The target was 50S ribosomal protein L7/L12 from Bombilactobacillus.

Target sequence: MNKQQILNLLGLAYKAHCVISGQDLVLKSLKQRQVEFVFLASDLSTTFLKKITSILDQYQVSFTTDFSQAELSQAIGRLRKTIAITDQGFAKRFKELTMIN

Starting antibody Fv, with its heavy chain (HC) and light chain (LC) each numbered sequentially: VH: QVQLVQSGAEVKKPGASVKVSCKGSGYIFSDYLTHWVRQAPGQRLEWIGEILDPNIFTKYNQKFKGRVTLTVDISASTAYMELSSLRSEDTAVYYCARSPGPPAIFAFDIWGQGTLVTVSS VL: DVVMTQSPLSLPVTPGEPASISCRSSQSLVDIDGDNYLNWYLQKPGQSPQLLIYGASNRFSGVPDRFSGSGSGTDFTLKISRVEAEDVGVYYCMQDYEYPYTFGQGTKVEIK

In silico complex, binder last:
Amino acid sequence: MNKQQILNLLGLAYKAHCVISGQDLVLKSLKQRQVEFVFLASDLSTTFLKKITSILDQYQVSFTTDFSQAELSQAIGRLRKTIAITDQGFAKRFKELTMIN
Amino acid sequence: QVQLVQSGAEVKKPGASVKVSCKGSGYIFSDYLTHWVRQAPGQRLEWIGEILDPNIFTKYNQKFKGRVTLTVDISASTAYMELSSLRSEDTAVYYCARSPGPPAIFAFDIWGQGTLVTVSS
Amino acid sequence: DVVMTQSPLSLPVTPGEPASISCRSSQSLVDIDGDNYLNWYLQKPGQSPQLLIYGASNRFSGVPDRFSGSGSGTDFTLKISRVEAEDVGVYYCMQDYEYPYTFGQGTKVEIK
């Protein structure tokens, strides 16, 4: 997996207004069916990761846990643990890049 | 050196189409969004749309949807803007510009030299 | 669409004097994180626009420190502390808060 390629693409998605971040806003947007892919920081607590991934599975939304909070935060210039992609084109590409493990 | 070089001036009749090219050099083309902006005589700058890759992300100003098509050729580091069903009010200088991704989120940091498109009967 | 309104539209200045340009948006340009999506460009005679200020107040690399941006929400200001001859041209504000991105009318700065 090319982590830098994925993080660069995340920065472009953010610039293109295709990113929602923050746990509360991501959960709200998920319930509104506006979320197509999610980055979850690898260094979130195990309890919280289990809760969030269960909710994402319920809504059938793909996700990755391959990136630390530091890596995600650097990519979008904000301190964030949870980042949602709202655009289908970006989300399709993220699925391709993260699922070729 | 980083630069964007556009194709030359065009003269078109109403109803025709025009395709303007924008070649990037000195940077990794696929790491940046490419934008298109126009400036009609005596009018303000007007954003047309942006593209990373047509298979990933393209966004159009709704004003131009249906008449404008943005494409890229990654291997040639070249973006294209095609505007169809031309009208006299489409006479303008058309610019391409890039916006960077992470870690810096700048607006349009590098602009092409502009391409004059004249639509006259 | 977000309407961007600049004033003045014409600004004759004497070299060495300060200049100030206002930009007002029809809606707030600040996001939930406190970032302002307002940028300033200069189009010198016969040239393409060039970036001066991004995020309301951040000078782009290589831009002289006599240029400064300020403001938040709907009211923004570009200041030139001491105008030089090479500063002549048309100044534009632009919002990149929401699609479509929109520009102000421009402010023509010229030496009187």

All structures and outcomes here were predicted, and none came from measurement.

## Design 1: HC L33I

HC L33 in CDR-H1, which rested against target K15, was swapped for isoleucine. The result was a large predicted loss against the starting design, which remained the baseline. The variant could not be placed reliably on the target. Isoleucine matches leucine in size but branches closer to the backbone, so this site may be sensitive to shape.

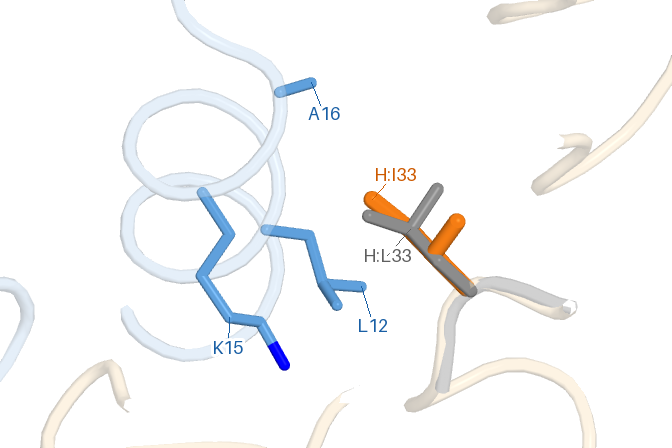
HC L33I beside target L12, K15 and A16, with the old side chain in gray, the new one in orange and target residues in blue. Each close-up shows one of several predicted models, with close polar atoms joined by dashes; the text follows the consensus of the predictions, so the two can differ.

## Design 2: HC L52G and P102R

Two swaps were made together: HC L52G in CDR-H2, where leucine touched target L12 and F90, and HC P102R in CDR-H3, where proline touched target N8, G11 and A75. The pair was predicted to weaken binding greatly and was dropped. No dependable bound structure emerged. Glycine may have left a hydrophobic gap, or arginine may have crowded the target, but the two effects could not be separated.

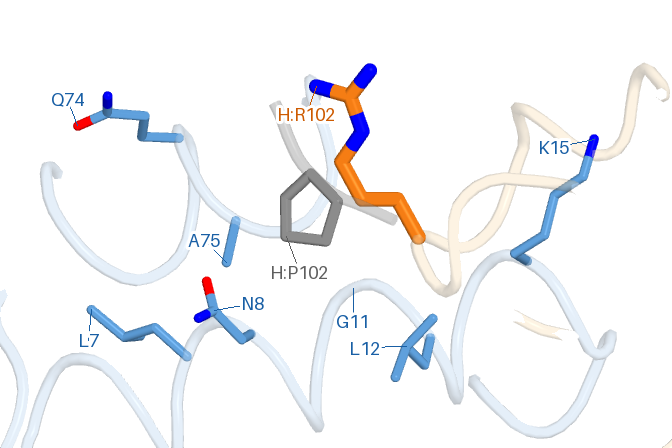
HC P102R laid onto the baseline pose, near target N8, G11, L12 and A75.

## Design 3: LC Y99L

Leucine replaced LC Y99 in CDR-L3, a tyrosine that hydrogen-bonded to the backbone of target A16 and lay against target A16 and H17. This design was predicted to bind far worse, so the baseline stood. Its position on the target was uncertain. Leucine offers neither a flat ring nor a polar tip, and hydrophobicity alone was probably not enough here.

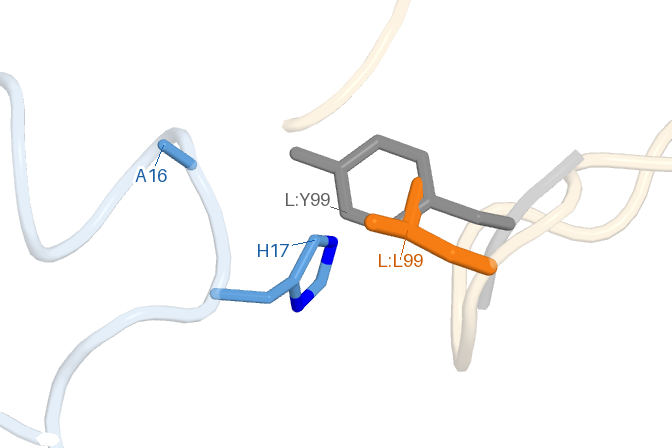
LC Y99L with target A16 and H17.

## Design 4: HC A104G

HC A104 in CDR-H3 had no consistent contact with the target and was swapped for glycine. The swap was computed to be favorable, and this design became the baseline. Glycine made no lasting contact either, and HC P102 stopped touching target N8, so the contacts did not explain the gain. Glycine allows more backbone conformations, which may have let the loop settle with less strain.

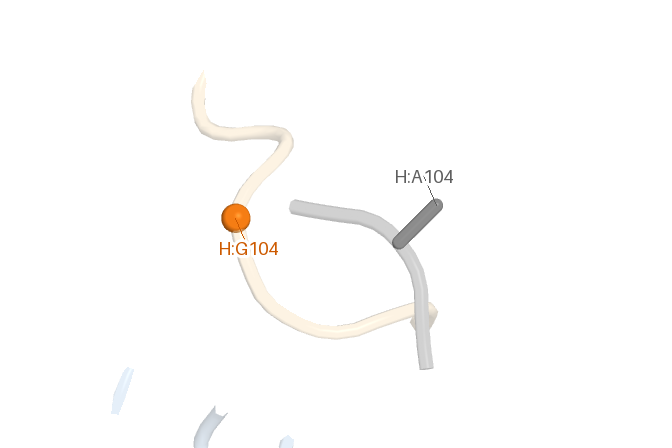
HC A104G, with the previous binder laid onto the new pose.

## Design 5: HC I56M

In CDR-H2, HC I56 sat against target F90 and R93, and methionine took its place. A large predicted loss followed, and isoleucine was kept. The modelling gave no trustworthy arrangement of the complex. A compact, branched side chain may suit the ring of target F90 better than a long, flexible one, even one that is also hydrophobic.

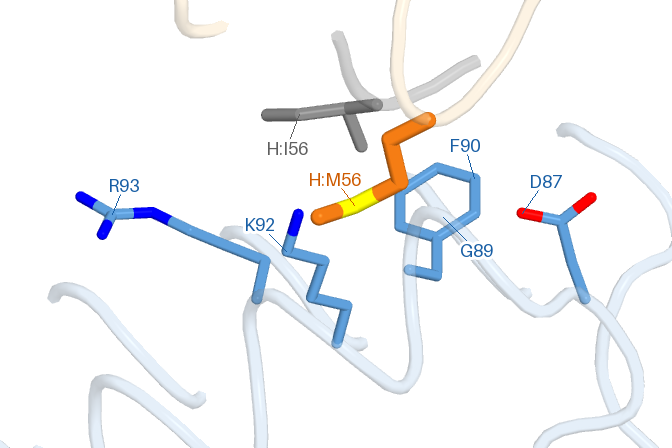
HC I56M laid onto the baseline pose, near target D87, G89, F90, K92 and R93.

## Design 6: HC L33F

HC L33, the CDR-H1 contact with target K15, was changed to phenylalanine. This was computed to be strongly unfavorable and was not carried forward. The ring nevertheless reached target L12, A16 and F90 as well as K15, so the contacts alone did not account for the result. Together with HC L33I, it suggested a space fitted to leucine, where different branching or extra bulk carries a cost.

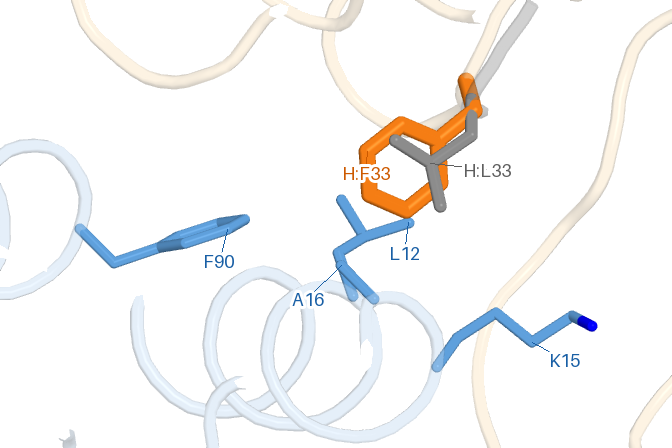
HC L33F among target L12, K15, A16 and F90.

## Design 7: HC I56K

Lysine was swapped in for HC I56, the CDR-H2 neighbor of target F90 and R93. Binding was predicted to weaken sharply, leaving the baseline unchanged. No reliable binding position was found. A positive charge near target R93 could have been repulsive, but neutral methionine had also fared badly, so loss of isoleucine's shape was the simpler explanation for both.

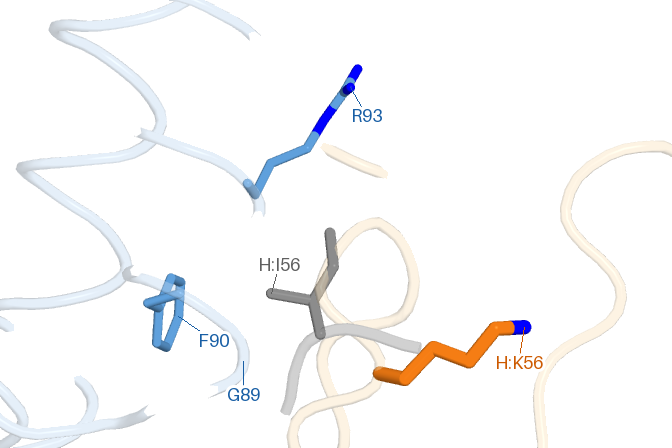
HC I56K laid onto the baseline pose, near target G89, F90 and R93.

## Design 8: HC S30T and F106R

This design combined HC S30T in CDR-H1 with HC F106R in CDR-H3. In the baseline, the serine only grazed target L12, while the phenylalanine leaned on target Y14 and K15. The design was predicted to bind better, and both swaps joined HC A104G in the baseline.

HC T30 still only grazed target L12. HC R106 stayed against target Y14 but not K15, and HC F57 lost its contact with target D87. Arginine can lie along an aromatic ring while its charged end stays hydrated, which may have suited target Y14. Neither swap was tested alone, however, so the gain belonged to the pair.

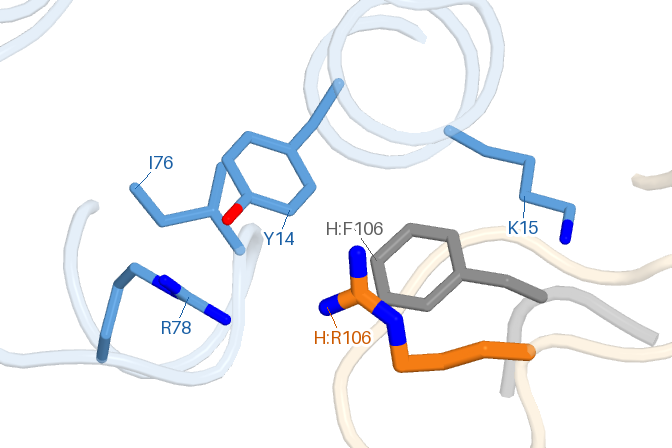
HC F106R with target Y14, K15, I76 and R78.

## Design 9: HC F57Y and R106F

HC F57Y added a hydroxyl to the CDR-H2 ring that touched target A16, C18 and F90. Alongside it, HC R106F restored phenylalanine where the CDR-H3 arginine met target Y14. Together they produced a large predicted loss, and neither was kept.

HC Y57 retained the ring's contacts and hydrogen-bonded to the backbone of target A16, while the backbone of HC F106 hydrogen-bonded to target K15. These added bonds did not explain a loss. Burying the hydroxyl or removing the arginine might have been costly, but this design could not show which.

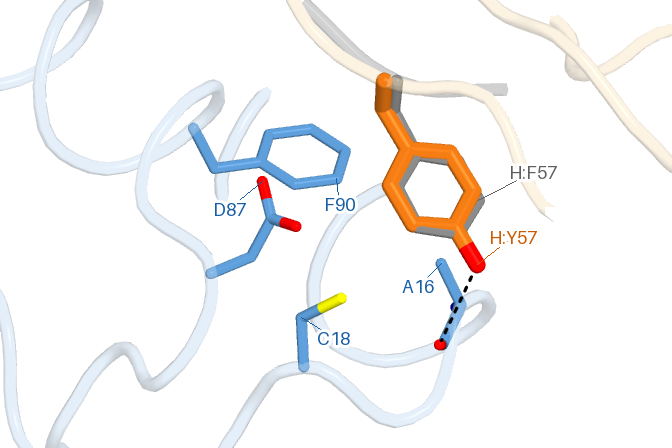
HC F57Y with target A16, C18, D87 and F90.

## Design 10: LC Y99K

LC Y99 in CDR-L3, which touched target A16 and H17 and hydrogen-bonded to the A16 backbone, became lysine. The swap was computed to be highly unfavorable, and tyrosine stayed. Lysine preserved the hydrogen bond and the contact with target H17 but no longer nestled against A16. Elsewhere, HC F57 regained contact with target D87. Since leucine had also been a poor substitute, the position likely needed tyrosine's combination of a broad ring and a polar group.

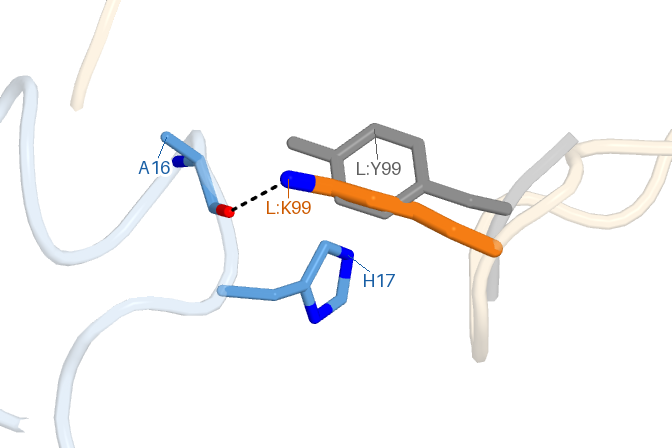
LC Y99K beside target A16 and H17.

## Design 11: HC P102I

HC P102 in CDR-H3, by now resting only on target G11, was swapped for isoleucine. This brought a predicted gain and was added to the baseline. The backbone of HC I102 formed a hydrogen bond to target K15, although LC D31 and LC D33 lost their salt bridges to target R78. Proline restricts the backbone and lacks an amide hydrogen, so replacing it may have let the loop turn its main chain toward target K15.

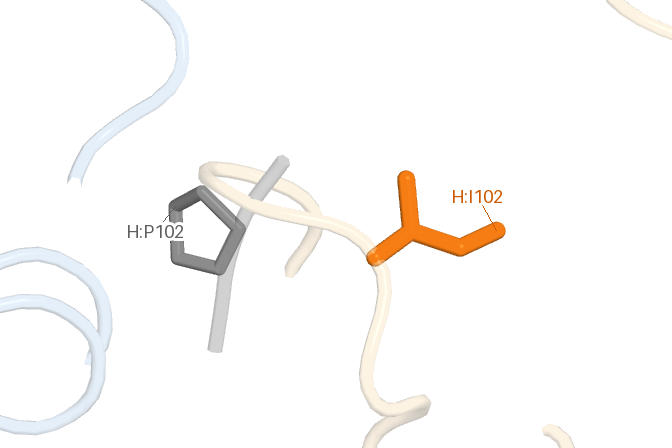
HC P102I, with the previous binder laid onto the new pose.

## Design 12: HC P100Y

Tyrosine replaced HC P100, a CDR-H3 residue whose backbone hydrogen-bonded to target K15. Predicted binding was essentially unchanged, and the baseline kept its proline. HC Y100 made the same bond. Because the interaction ran through the main chain, the side chain probably mattered little.

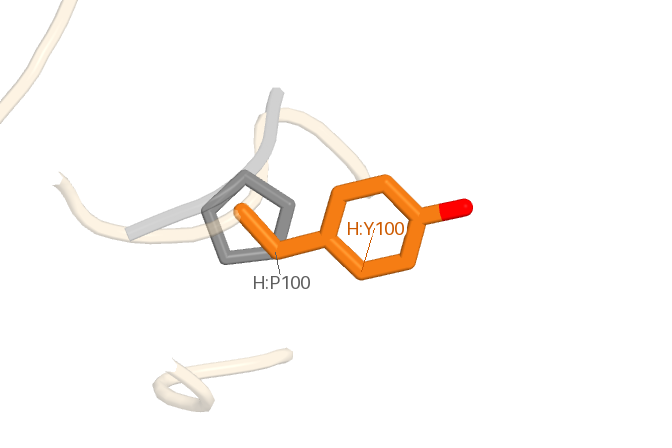
The old and new side chains of HC P100Y.

## Design 13: HC E50Y and P103D

HC E50Y in CDR-H2 was paired with HC P103D in CDR-H3. The glutamate had only marginal contact with target A16, and the proline skimmed target Q74 through R78. The design was predicted to bind much worse and was set aside. It gave no convincing complex, so the cause remained open. A bulky ring at HC position 50 might have crowded its neighbors, or aspartate at HC position 103 might have unsettled the loop.

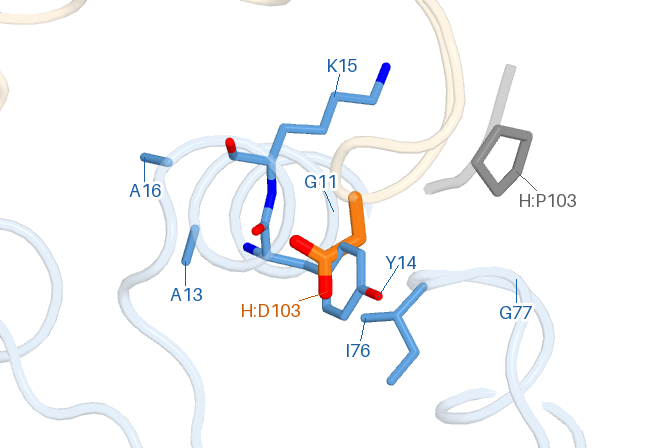
HC P103D laid onto the baseline pose, near target Y14, K15, I76 and G77.

## Design 14: LC D33Y

LC D33 in CDR-L1 formed a salt bridge with target R80 and was swapped for tyrosine. The predicted loss was large, so aspartate was retained.

LC Y33 lay against target R78 and R80 and hydrogen-bonded to both the backbone and side chain of target S21. The backbone of LC D96 gained a hydrogen bond to target H17, but HC R106 lost one that it had made in the baseline to the backbone of target K15, and LC Y99 no longer rested on target A16. The new contacts apparently could not make up for the missing charge pair and the disturbance further away.

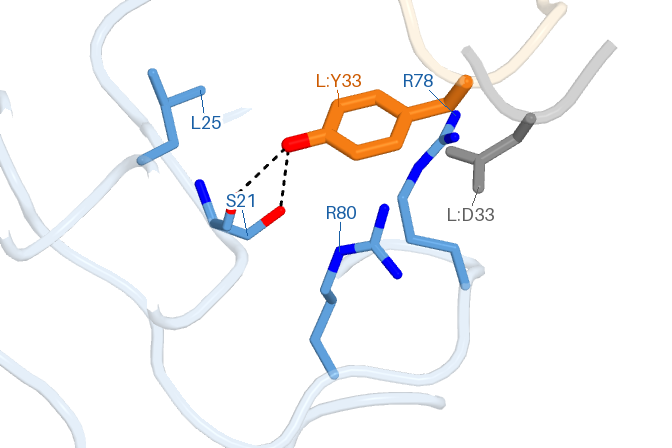
LC D33Y with target S21, L25, R78 and R80.

## Design 15: HC F57Y

HC F57Y was now made alone, at the CDR-H2 ring touching target A16, C18 and F90. It was predicted to weaken binding greatly, and the baseline held. As in design 9, tyrosine kept those contacts and added a hydrogen bond to the backbone of target A16. The hydroxyl was thus enough to cause a large predicted loss without HC R106F. Stripping water from it in a largely nonpolar patch may have cost more than the bond returned.

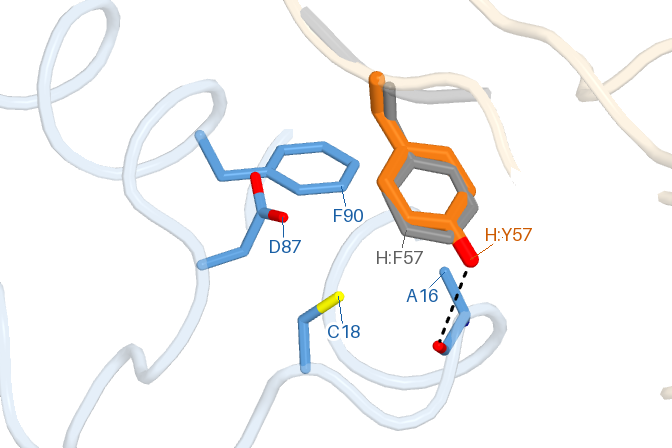
HC F57Y next to target A16, C18, D87 and F90.

## The best design and what the target favors

Design 11 was the best overall and was predicted to bind far better than the start. It carried HC S30T, P102I, A104G and F106R with an unchanged LC, and its interface was modelled with confidence.

Final sequence: VH: QVQLVQSGAEVKKPGASVKVSCKGSGYIFTDYLTHWVRQAPGQRLEWIGEILDPNIFTKYNQKFKGRVTLTVDISASTAYMELSSLRSEDTAVYYCARSPGIPGIRAFDIWGQGTLVTVSS VL: DVVMTQSPLSLPVTPGEPASISCRSSQSLVDIDGDNYLNWYLQKPGQSPQLLIYGASNRFSGVPDRFSGSGSGTDFTLKISRVEAEDVGVYYCMQDYEYPYTFGQGTKVEIK

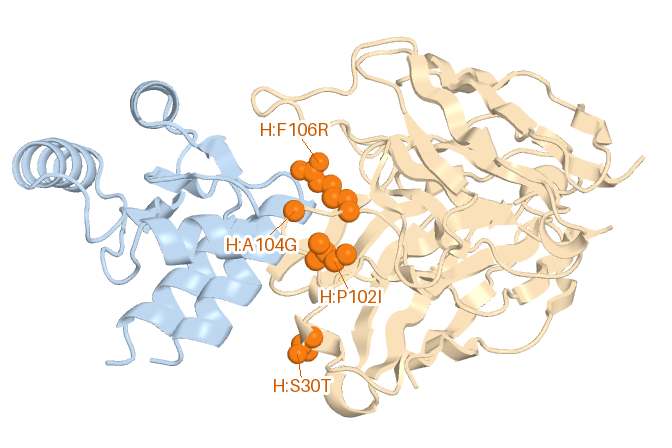
The whole final complex, with the target in pale blue, the binder in pale orange and side chains that differ from the start as orange spheres.

The predictions favored closely fitted hydrophobic side chains over target L12, K15, A16, C18 and F90: leucine at HC 33, isoleucine at HC 56 and phenylalanine at HC 57. HC L52 belonged to the same patch, though it was changed only as part of a pair.

On the LC, they favored tyrosine at position 99 against target A16 and H17, and aspartate at position 33 opposite target R80. The final model also paired LC D35 with target R78, LC Y37 with target Y14 and R78, LC Y101 with target H17, and HC D31 with target N8, although none of these was varied.

Every predicted gain involved CDR-H3. The favored loop offered its backbone to target K15 at HC 100 and HC I102, with either proline or tyrosine tolerated at HC 100, and had glycine at HC 104. HC R106, introduced together with HC T30, ended up against target K15 and H17 and hydrogen-bonded to the backbone of target Y14 and K15.

The predictions argued against reshaping HC L33 or I56, adding a hydroxyl to HC F57, removing the ring of LC Y99, or trading the charge of LC D33 for an aromatic ring. Even conservative swaps were costly in the hydrophobic patch, and extra contacts alone were a poor guide to better predicted binding.